# A minibinder for the helical face of an ECF sigma factor

A phenylalanine stands in the middle of a helical surface on our target, an RNA polymerase sigma-70 factor (ECF subfamily) from Murimonas intestini. Our binder is a helical protein of 83 residues. Every structure and outcome below comes from computational prediction and assessment of the interface, with nothing measured.

Target sequence: MRNKKFVEVFERYQKLVMKLVYDKSSDMELAKEICQHTFFNYYLHMDKVKDELIKPWLIMTAKNAIVDNYRKITSRKECPLIHVENIALDYSVERCPERLVGKELSFRILEDLHKANVTWYEVIVAICIEELSHEEATKQLGCTDQVLRARLYRARKYIRKKYGKEYRDLF

Starting binder: MEEEEEEQIFGFSKEEIEAFEEILEEAPEYKEEMMKLLEKAKRIAKKNGKGEEAIEELKAVKRELFSSFIEALLFKEKVERKR

The predicted pose of the binder on its target:
Amino acid sequence: MRNKKFVEVFERYQKLVMKLVYDKSSDMELAKEICQHTFFNYYLHMDKVKDELIKPWLIMTAKNAIVDNYRKITSRKECPLIHVENIALDYSVERCPERLVGKELSFRILEDLHKANVTWYEVIVAICIEELSHEEATKQLGCTDQVLRARLYRARKYIRKKYGKEYRDLF
Amino acid sequence: MEEEEEEQIFGFSKEEIEAFEEILEEAPEYKEEMMKLLEKAKRIAKKNGKGEEAIEELKAVKRELFSSFIEALLFKEKVERKR
């Protein structure tokens, strides 16, 4: 059932998303807002999000909301009323065509990585999406730093080879 | 991009309204709380229109509605798990 799946996803990832947003914003109230918005957007779109992409989808949605918030804050003196409307918490992620295109390409690459080699997928998500340190990533994935670096190198080589002309430092 | 797809009731998209209606059908015990929040949003939109204060108040009401929505889903799942 759709609601049961939502609750499972929320319970699994709400602390991760909350920590991610707080680490980047240092603002607990903003972190709560972005976290709530992220999961509401997940509820709206979850039928289109494949299971293996749920985690990176949530993280990327939250990160885009953080970026939109910072952009509107820094440009606020030219447009003083925009900062409130431009918070991605209001679904603005879907309003920027360039960002929407980049988001869809990222998910295509992540899906392809998952099919090609799940260990490559795991290191790309941990390092490039979650932005974990190597120490954090090795602990989370249960591998050595040497293995982590080798997998990361191979994953990036695969991406460059297959998506080179579409690749723009997404990973 | 047409702005009409975003203009709905009280600054909520059509998809957001449909989501709230779905939970009201599945967890009617939260209906009174959610209806009070929707009435609050209606009052704010009618009173101030598109001013900066009204936008901030509508965002606050939206956060409360979504918080109630999540709480209702979590409560309903806990009840189902005890079976």

That phenylalanine is the target's Phe40, which the binder's first and third helices both reach. On one side lie the target's Tyr43, Phe6, Val7 and Phe10; on the other are its polar Glu33, Gln36 and His37. Each step mutates the running best binder and is judged against it.

## The third helix, from the polar patch inward

We begin with methionine 35 to glutamine and arginine 63 to serine. Met35, in the second helix, has no lasting target contact, while Arg63, in the third, forms a salt bridge with the target's Glu33. Predicted binding is enhanced, and this becomes the running best. The binder shifts and Ser63 hydrogen-bonds to the target's Gln36, while Gln35 stays out of contact. A shorter side chain may let the helix settle differently, but the two mutations share the credit.

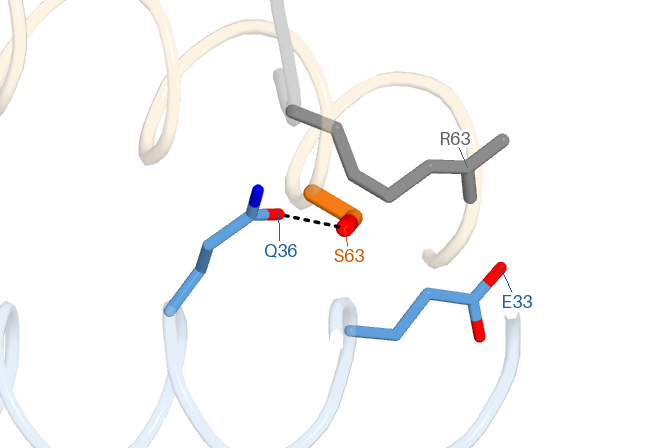
Arginine 63 to serine near the target's Glu33 and Gln36, with the old side chain gray, the new one orange and target residues blue. Dashes in these pictures mark polar contacts in a single prediction; the text counts only contacts that most of the models share.

Next is isoleucine 70 to tyrosine, where Ile70 nestles against the target's Phe6, Phe10 and Gln36. This mutation probably impairs binding severely. The binder can no longer be placed reliably, perhaps because a large ring with a polar tip does not fit this mostly hydrophobic recess.

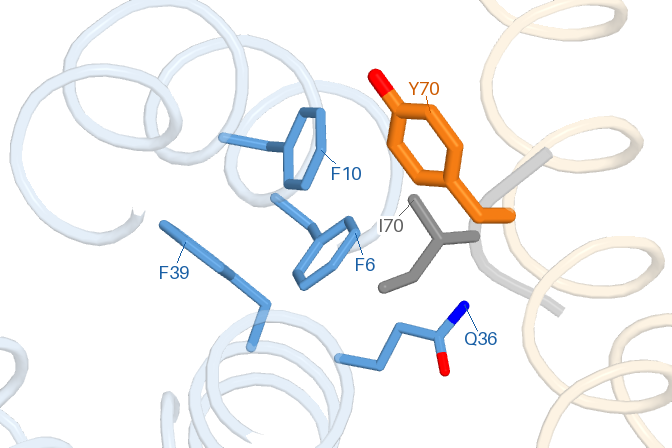
Isoleucine 70 to tyrosine among the target's Phe6, Phe10, Gln36 and Phe39.

## Around the aromatic face

In the first helix, Glu16 lies against the target's Phe40 and Glu22 grazes its Tyr43. If we introduce glutamate 16 to lysine and glutamate 22 to serine, we expect looser binding. The model settles on no dependable arrangement, so either the altered contact with Phe40 or the removal of negative charge could be responsible.

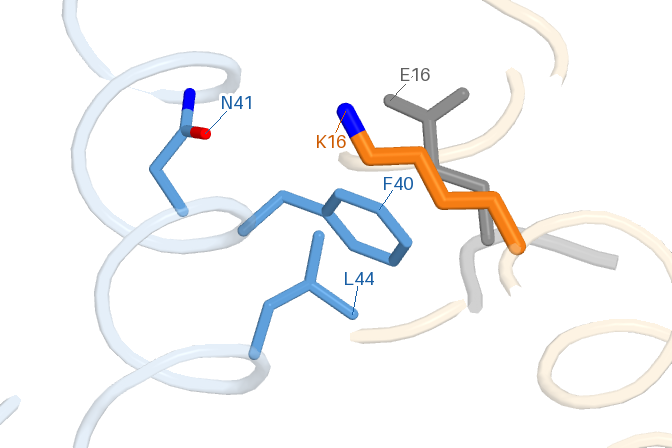
Glutamate 16 to lysine, laid onto the earlier pose, beside the target's Phe40, Asn41 and Leu44.

The next step pairs glutamate 56 to tryptophan with leucine 74 to tyrosine, both in the third helix. Glu56 forms a salt bridge with the target's Lys72, and Leu74 covers its Val7 and Phe10. Predicted binding is greatly weakened relative to the running best, and the placement becomes uncertain. Losing the charge pair or bringing a hydroxyl to a greasy patch might each contribute.

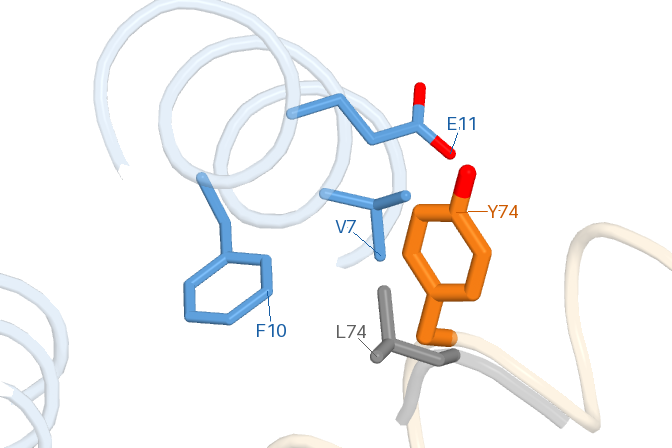
Leucine 74 to tyrosine, laid onto the earlier pose, near the target's Val7, Phe10 and Glu11.

Glutamate 16 to aspartate keeps the charge but shortens the side chain that rests on the target's Phe40. On the prediction, I'd call this a loser for binding. Again no trustworthy pose emerges. Charge alone seems insufficient here: glutamate has more hydrocarbon to lay against a ring, and it suits a helix better.

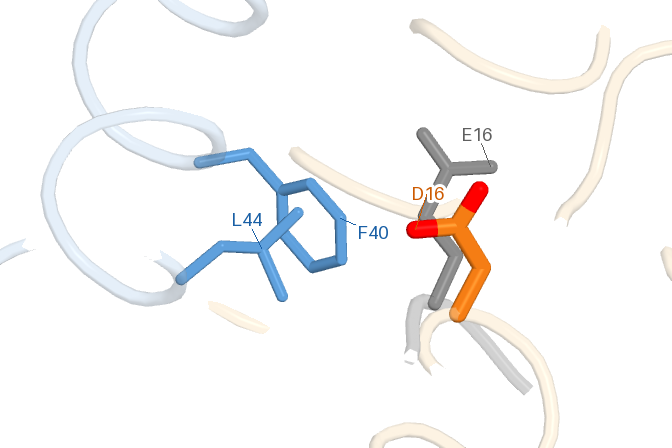
Glutamate 16 to aspartate, laid onto the earlier pose, with the target's Phe40 and Leu44.

Now we combine isoleucine 70 to tryptophan with glutamate 77 to asparagine. Ile70 fills the recess by the target's Phe6, Phe10 and Gln36, and Glu77 stretches across its Lys4 and Val7. The computed binding call is a large loss, with no reliable complex. This echoes tyrosine at position 70 and suggests crowding, though the shorter, uncharged Asn77 may hurt too.

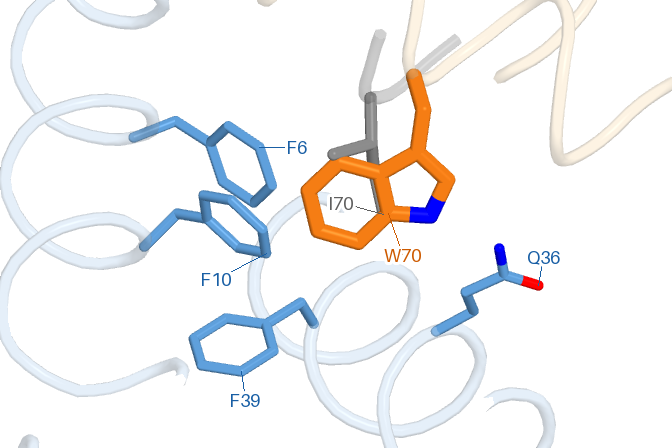
Isoleucine 70 to tryptophan among the target's Phe6, Phe10, Gln36 and Phe39.

Phenylalanine 69 to tyrosine comes with glutamate 77 to leucine. Phe69 contacts the target's Phe40 and Tyr43, while Glu77 meets its Lys4 and Val7. Modelled binding is sharply diminished, and the binder's position is unresolved. The added hydroxyl may be hard to bury among the rings, and leucine offers no charge to complement Lys4.

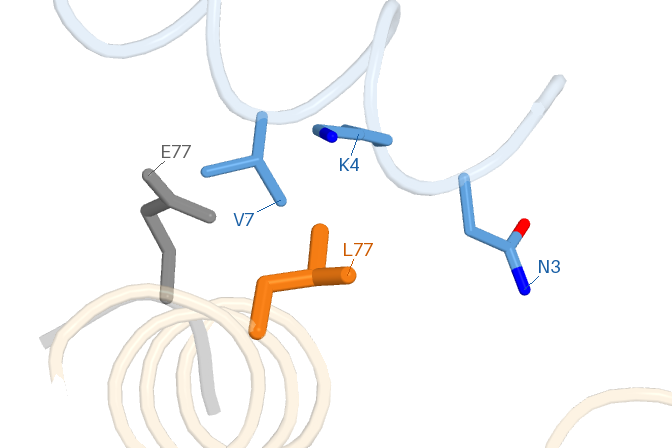
Glutamate 77 to leucine beside the target's Asn3, Lys4 and Val7.

We then try phenylalanine 20 to lysine with arginine 81 to tryptophan. Phe20 presses on the target's Phe40 from the first helix, and Arg81, near the binder's end, makes a salt bridge with its Glu11. The pair is predicted to impair binding badly. No convincing pose remains, plausibly because a hydrophobic contact and a charge pair are given up together.

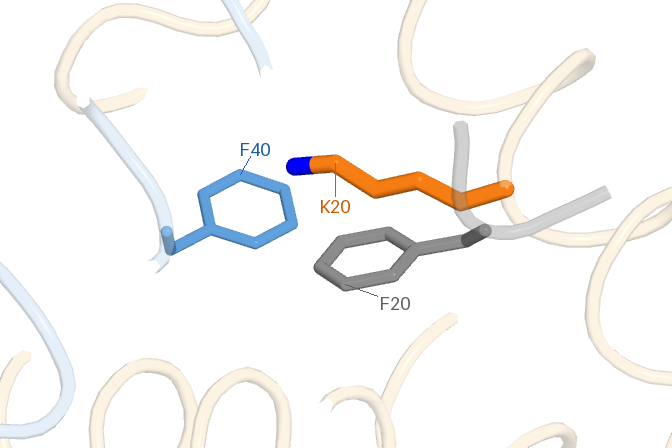
Phenylalanine 20 to lysine, laid onto the earlier pose, next to the target's Phe40.

Between them, Phe69 and Ile70 touch the target's Phe6, Phe10, Gln36, Phe40 and Tyr43. If we introduce phenylalanine 69 to methionine and isoleucine 70 to valine, the prediction is looser binding. Met69 keeps only Phe40, and Val70 only Phe10. The first helix gains contacts with the target's Arg2, Tyr43 and Leu44, but these apparently cannot make up for thinner packing at the centre.

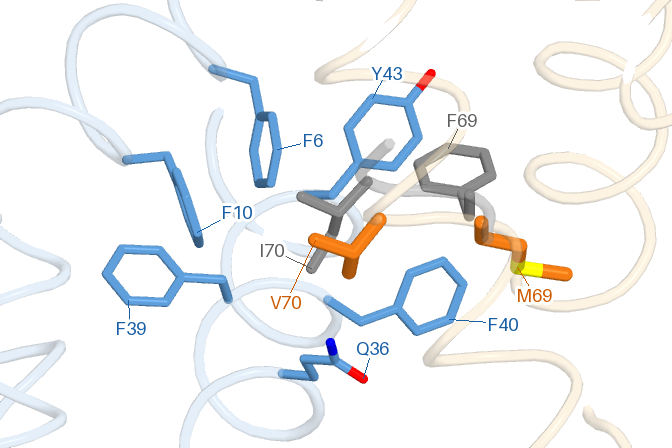
Isoleucine 70 to valine and phenylalanine 69 to methionine, facing the target's Phe6, Phe10, Gln36, Phe39, Phe40 and Tyr43.

## The polar patch

Serine 67 to lysine replaces a third-helix side chain that hydrogen-bonds to the target's Gln36. Predicted binding is improved relative to the running best, so Lys67 is carried forward. It now lies along Gln36, suggesting that a long side chain's surface contact is worth more here than serine's hydrogen bond.

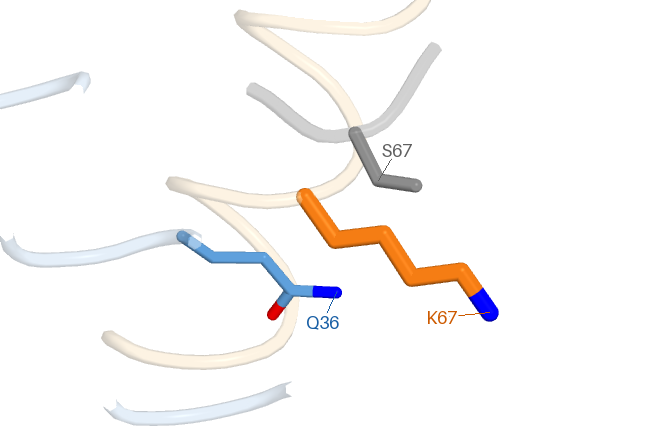
Serine 67 to lysine beside the target's Gln36.

Next come phenylalanine 10 to leucine and lysine 59 to arginine. The binder's Phe10 sits in a loop without steady target contact, and Lys59 only brushes the target's Glu33 and Asn69. I'd call the pair a predicted loser for binding. Leu10 stays out of contact, and Arg59 merely skims the same residues and the target's Leu30. These contacts do not explain the drop.

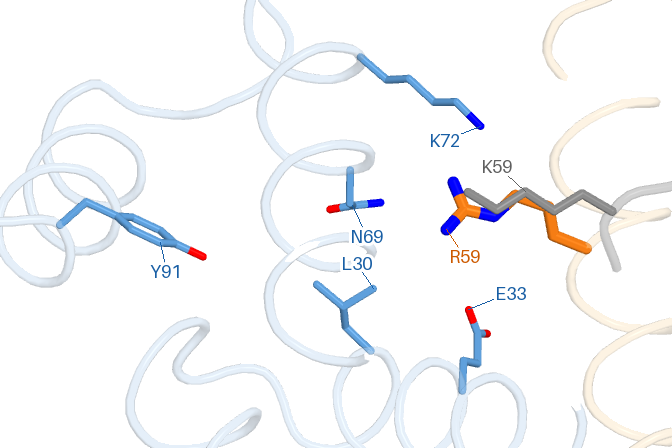
Lysine 59 to arginine near the target's Leu30, Glu33, Asn69, Lys72 and Tyr91.

Lysine 59 to tyrosine is paired with phenylalanine 66 to isoleucine. Lys59 has that glancing contact with the target's Glu33 and Asn69, while Phe66 spans its Gln36, His37 and Phe40. The predicted binding call is a large gain, and both mutations join the running best. Tyr59 lies against Glu33 and His37 and hydrogen-bonds to Asn69, while Ile66 keeps its predecessor's partners. The binder's Lys62 now meets His37, and Ser63 hydrogen-bonds to Glu33 and His37. The smaller isoleucine may let this stretch of helix sit closer, though neither mutation is tested alone.

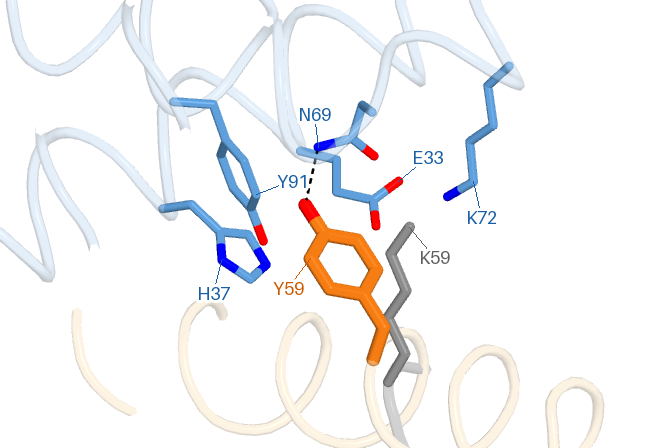
Lysine 59 to tyrosine near the target's Glu33, His37, Asn69, Lys72 and Tyr91.

We follow with glutamate 56 to arginine and serine 63 to arginine. Glu56 by now has no persistent partner, whereas Ser63 bonds to the target's Glu33 and His37. Computed binding is roughly preserved, and the running best stays. Arg63 restores the salt bridge to Glu33 and Arg56 grazes the target's Glu78, but the binder's Tyr59 and Lys62 lose their packing against His37. The gains and losses seem to cancel.

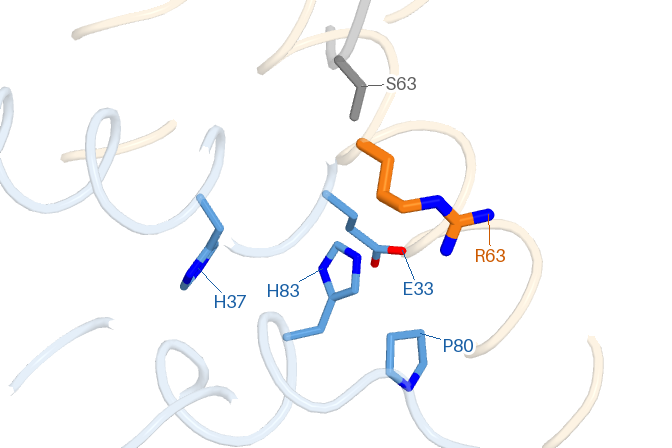
Serine 63 to arginine with the target's Glu33, His37, Pro80 and His83.

Tyrosine 59 to arginine removes the ring that touches the target's Glu33, His37 and Asn69. This probably makes little difference to binding, and Tyr59 is kept. Arg59 forms a salt bridge with Glu33, which may compensate. Since tyrosine is replaceable, Ile66 may account for much of the earlier gain.

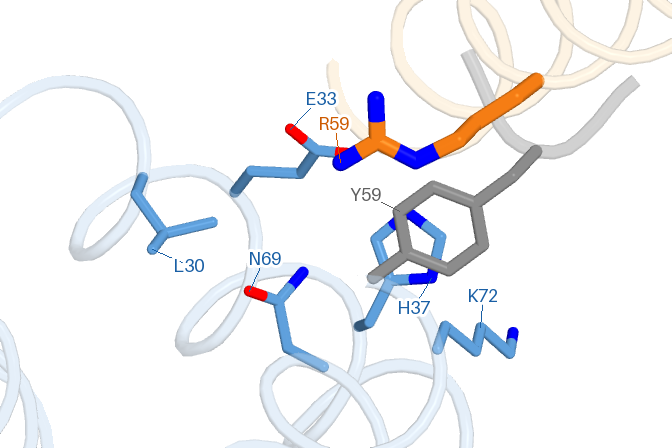
Tyrosine 59 to arginine among the target's Leu30, Glu33, His37, Asn69 and Lys72.

## Toward the target's first helix

Leu74 rests on the target's Val7 and Phe10. If we introduce leucine 74 to phenylalanine, we expect steady binding, so leucine stays. Phe74 keeps those partners and reaches the target's Glu11, while the binder's Ile70 regains its Phe6 contact. There appears to be room for a nonpolar ring, but little reward for it.

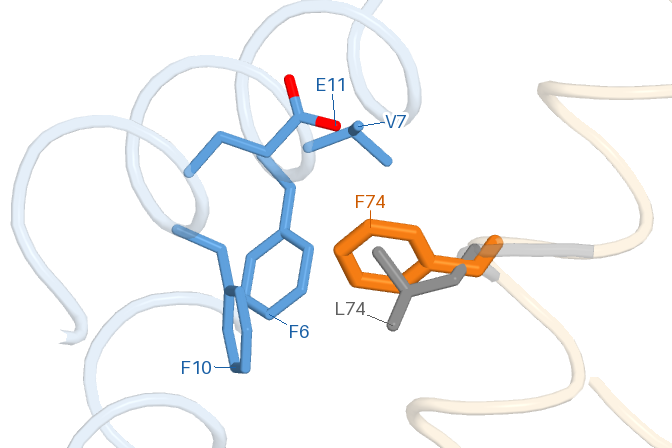
Leucine 74 to phenylalanine beside the target's Phe6, Val7, Phe10 and Glu11.

Alanine 19 to glycine is combined with glutamate 77 to alanine. Ala19 touches the target's Phe40, and Glu77 its Lys4 and Val7. Modelled binding is greatly weakened relative to the running best. Gly19 leaves Phe40 and only grazes the target's Tyr43, and Ala77 keeps Val7 but loses Lys4. A new hydrogen bond from the binder's Glu22 to Tyr43 does not seem to offset this, and glycine may also loosen the helix.

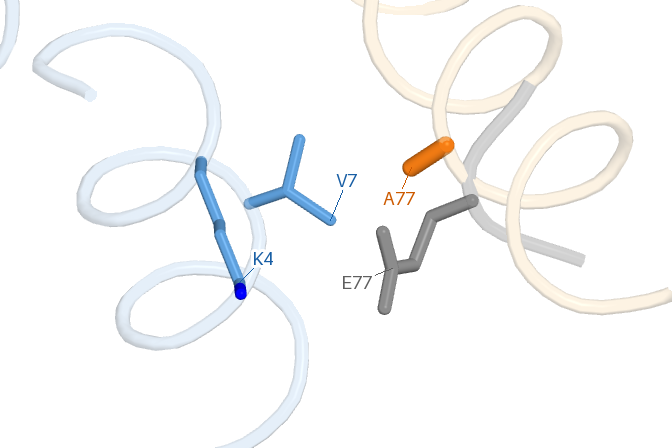
Glutamate 77 to alanine next to the target's Lys4 and Val7.

Glutamate 26 to glutamine comes with glutamate 52 to aspartate. Glu26, in the first helix, hydrogen-bonds to the target's Asn3, while Glu52, in the third, has no regular partner. I'd call this neutral for predicted binding, and neither mutation is kept. Gln26 retains the hydrogen bond, which seems not to need a charge, and Asp52 stays out of contact.

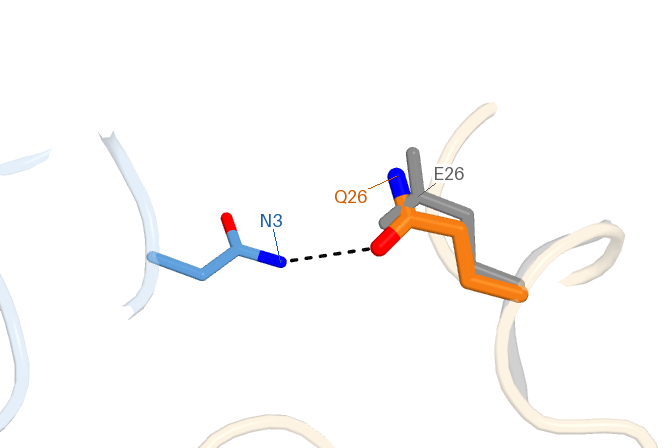
Glutamate 26 to glutamine beside the target's Asn3.

## The whole interface

The best design carries Gln35, Tyr59, Ser63, Ile66 and Lys67. It is predicted to bind far better than the starting design, with a confidently modelled interface.

Final binder: MEEEEEEQIFGFSKEEIEAFEEILEEAPEYKEEMQKLLEKAKRIAKKNGKGEEAIEELYAVKSELIKSFIEALLFKEKVERKR

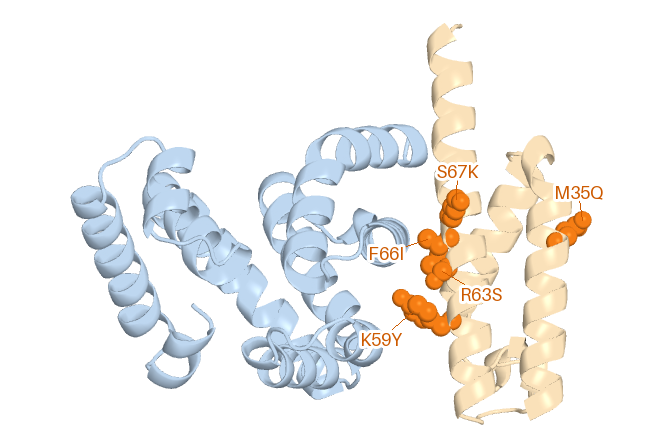
The final complex, with the target pale blue, the binder pale orange and side chains that differ from the start as orange spheres.

The predictions favor a closely fitted, largely hydrophobic centre. The binder's Glu16, Ala19, Phe20, Ile66 and Phe69 surround the target's Phe40, while Ile70, Leu73 and Leu74 cover its Phe6, Val7, Phe10 and Tyr43. Position 70 appears to want a medium-sized branched side chain, whereas 74 accepts leucine or phenylalanine.

At the target's polar patch, they favor lysine at binder position 67 and tyrosine or arginine at 59, alongside Ile66 and a hydrogen-bonding Ser63, though arginine at 63 also appears tolerable. At the far edge, they support a hydrogen-bonding side chain at 26 and keeping Glu77 and Arg81 opposite the target's Lys4 and Glu11.

The clearest things to avoid are tyrosine at 70 and aspartate at 16. Thinning the packing at 19, 20, 69 or 70, placing tyrosine at 69 or 74, and removing the charges at 77 or 81 also look risky, although those predictions all come from paired mutations.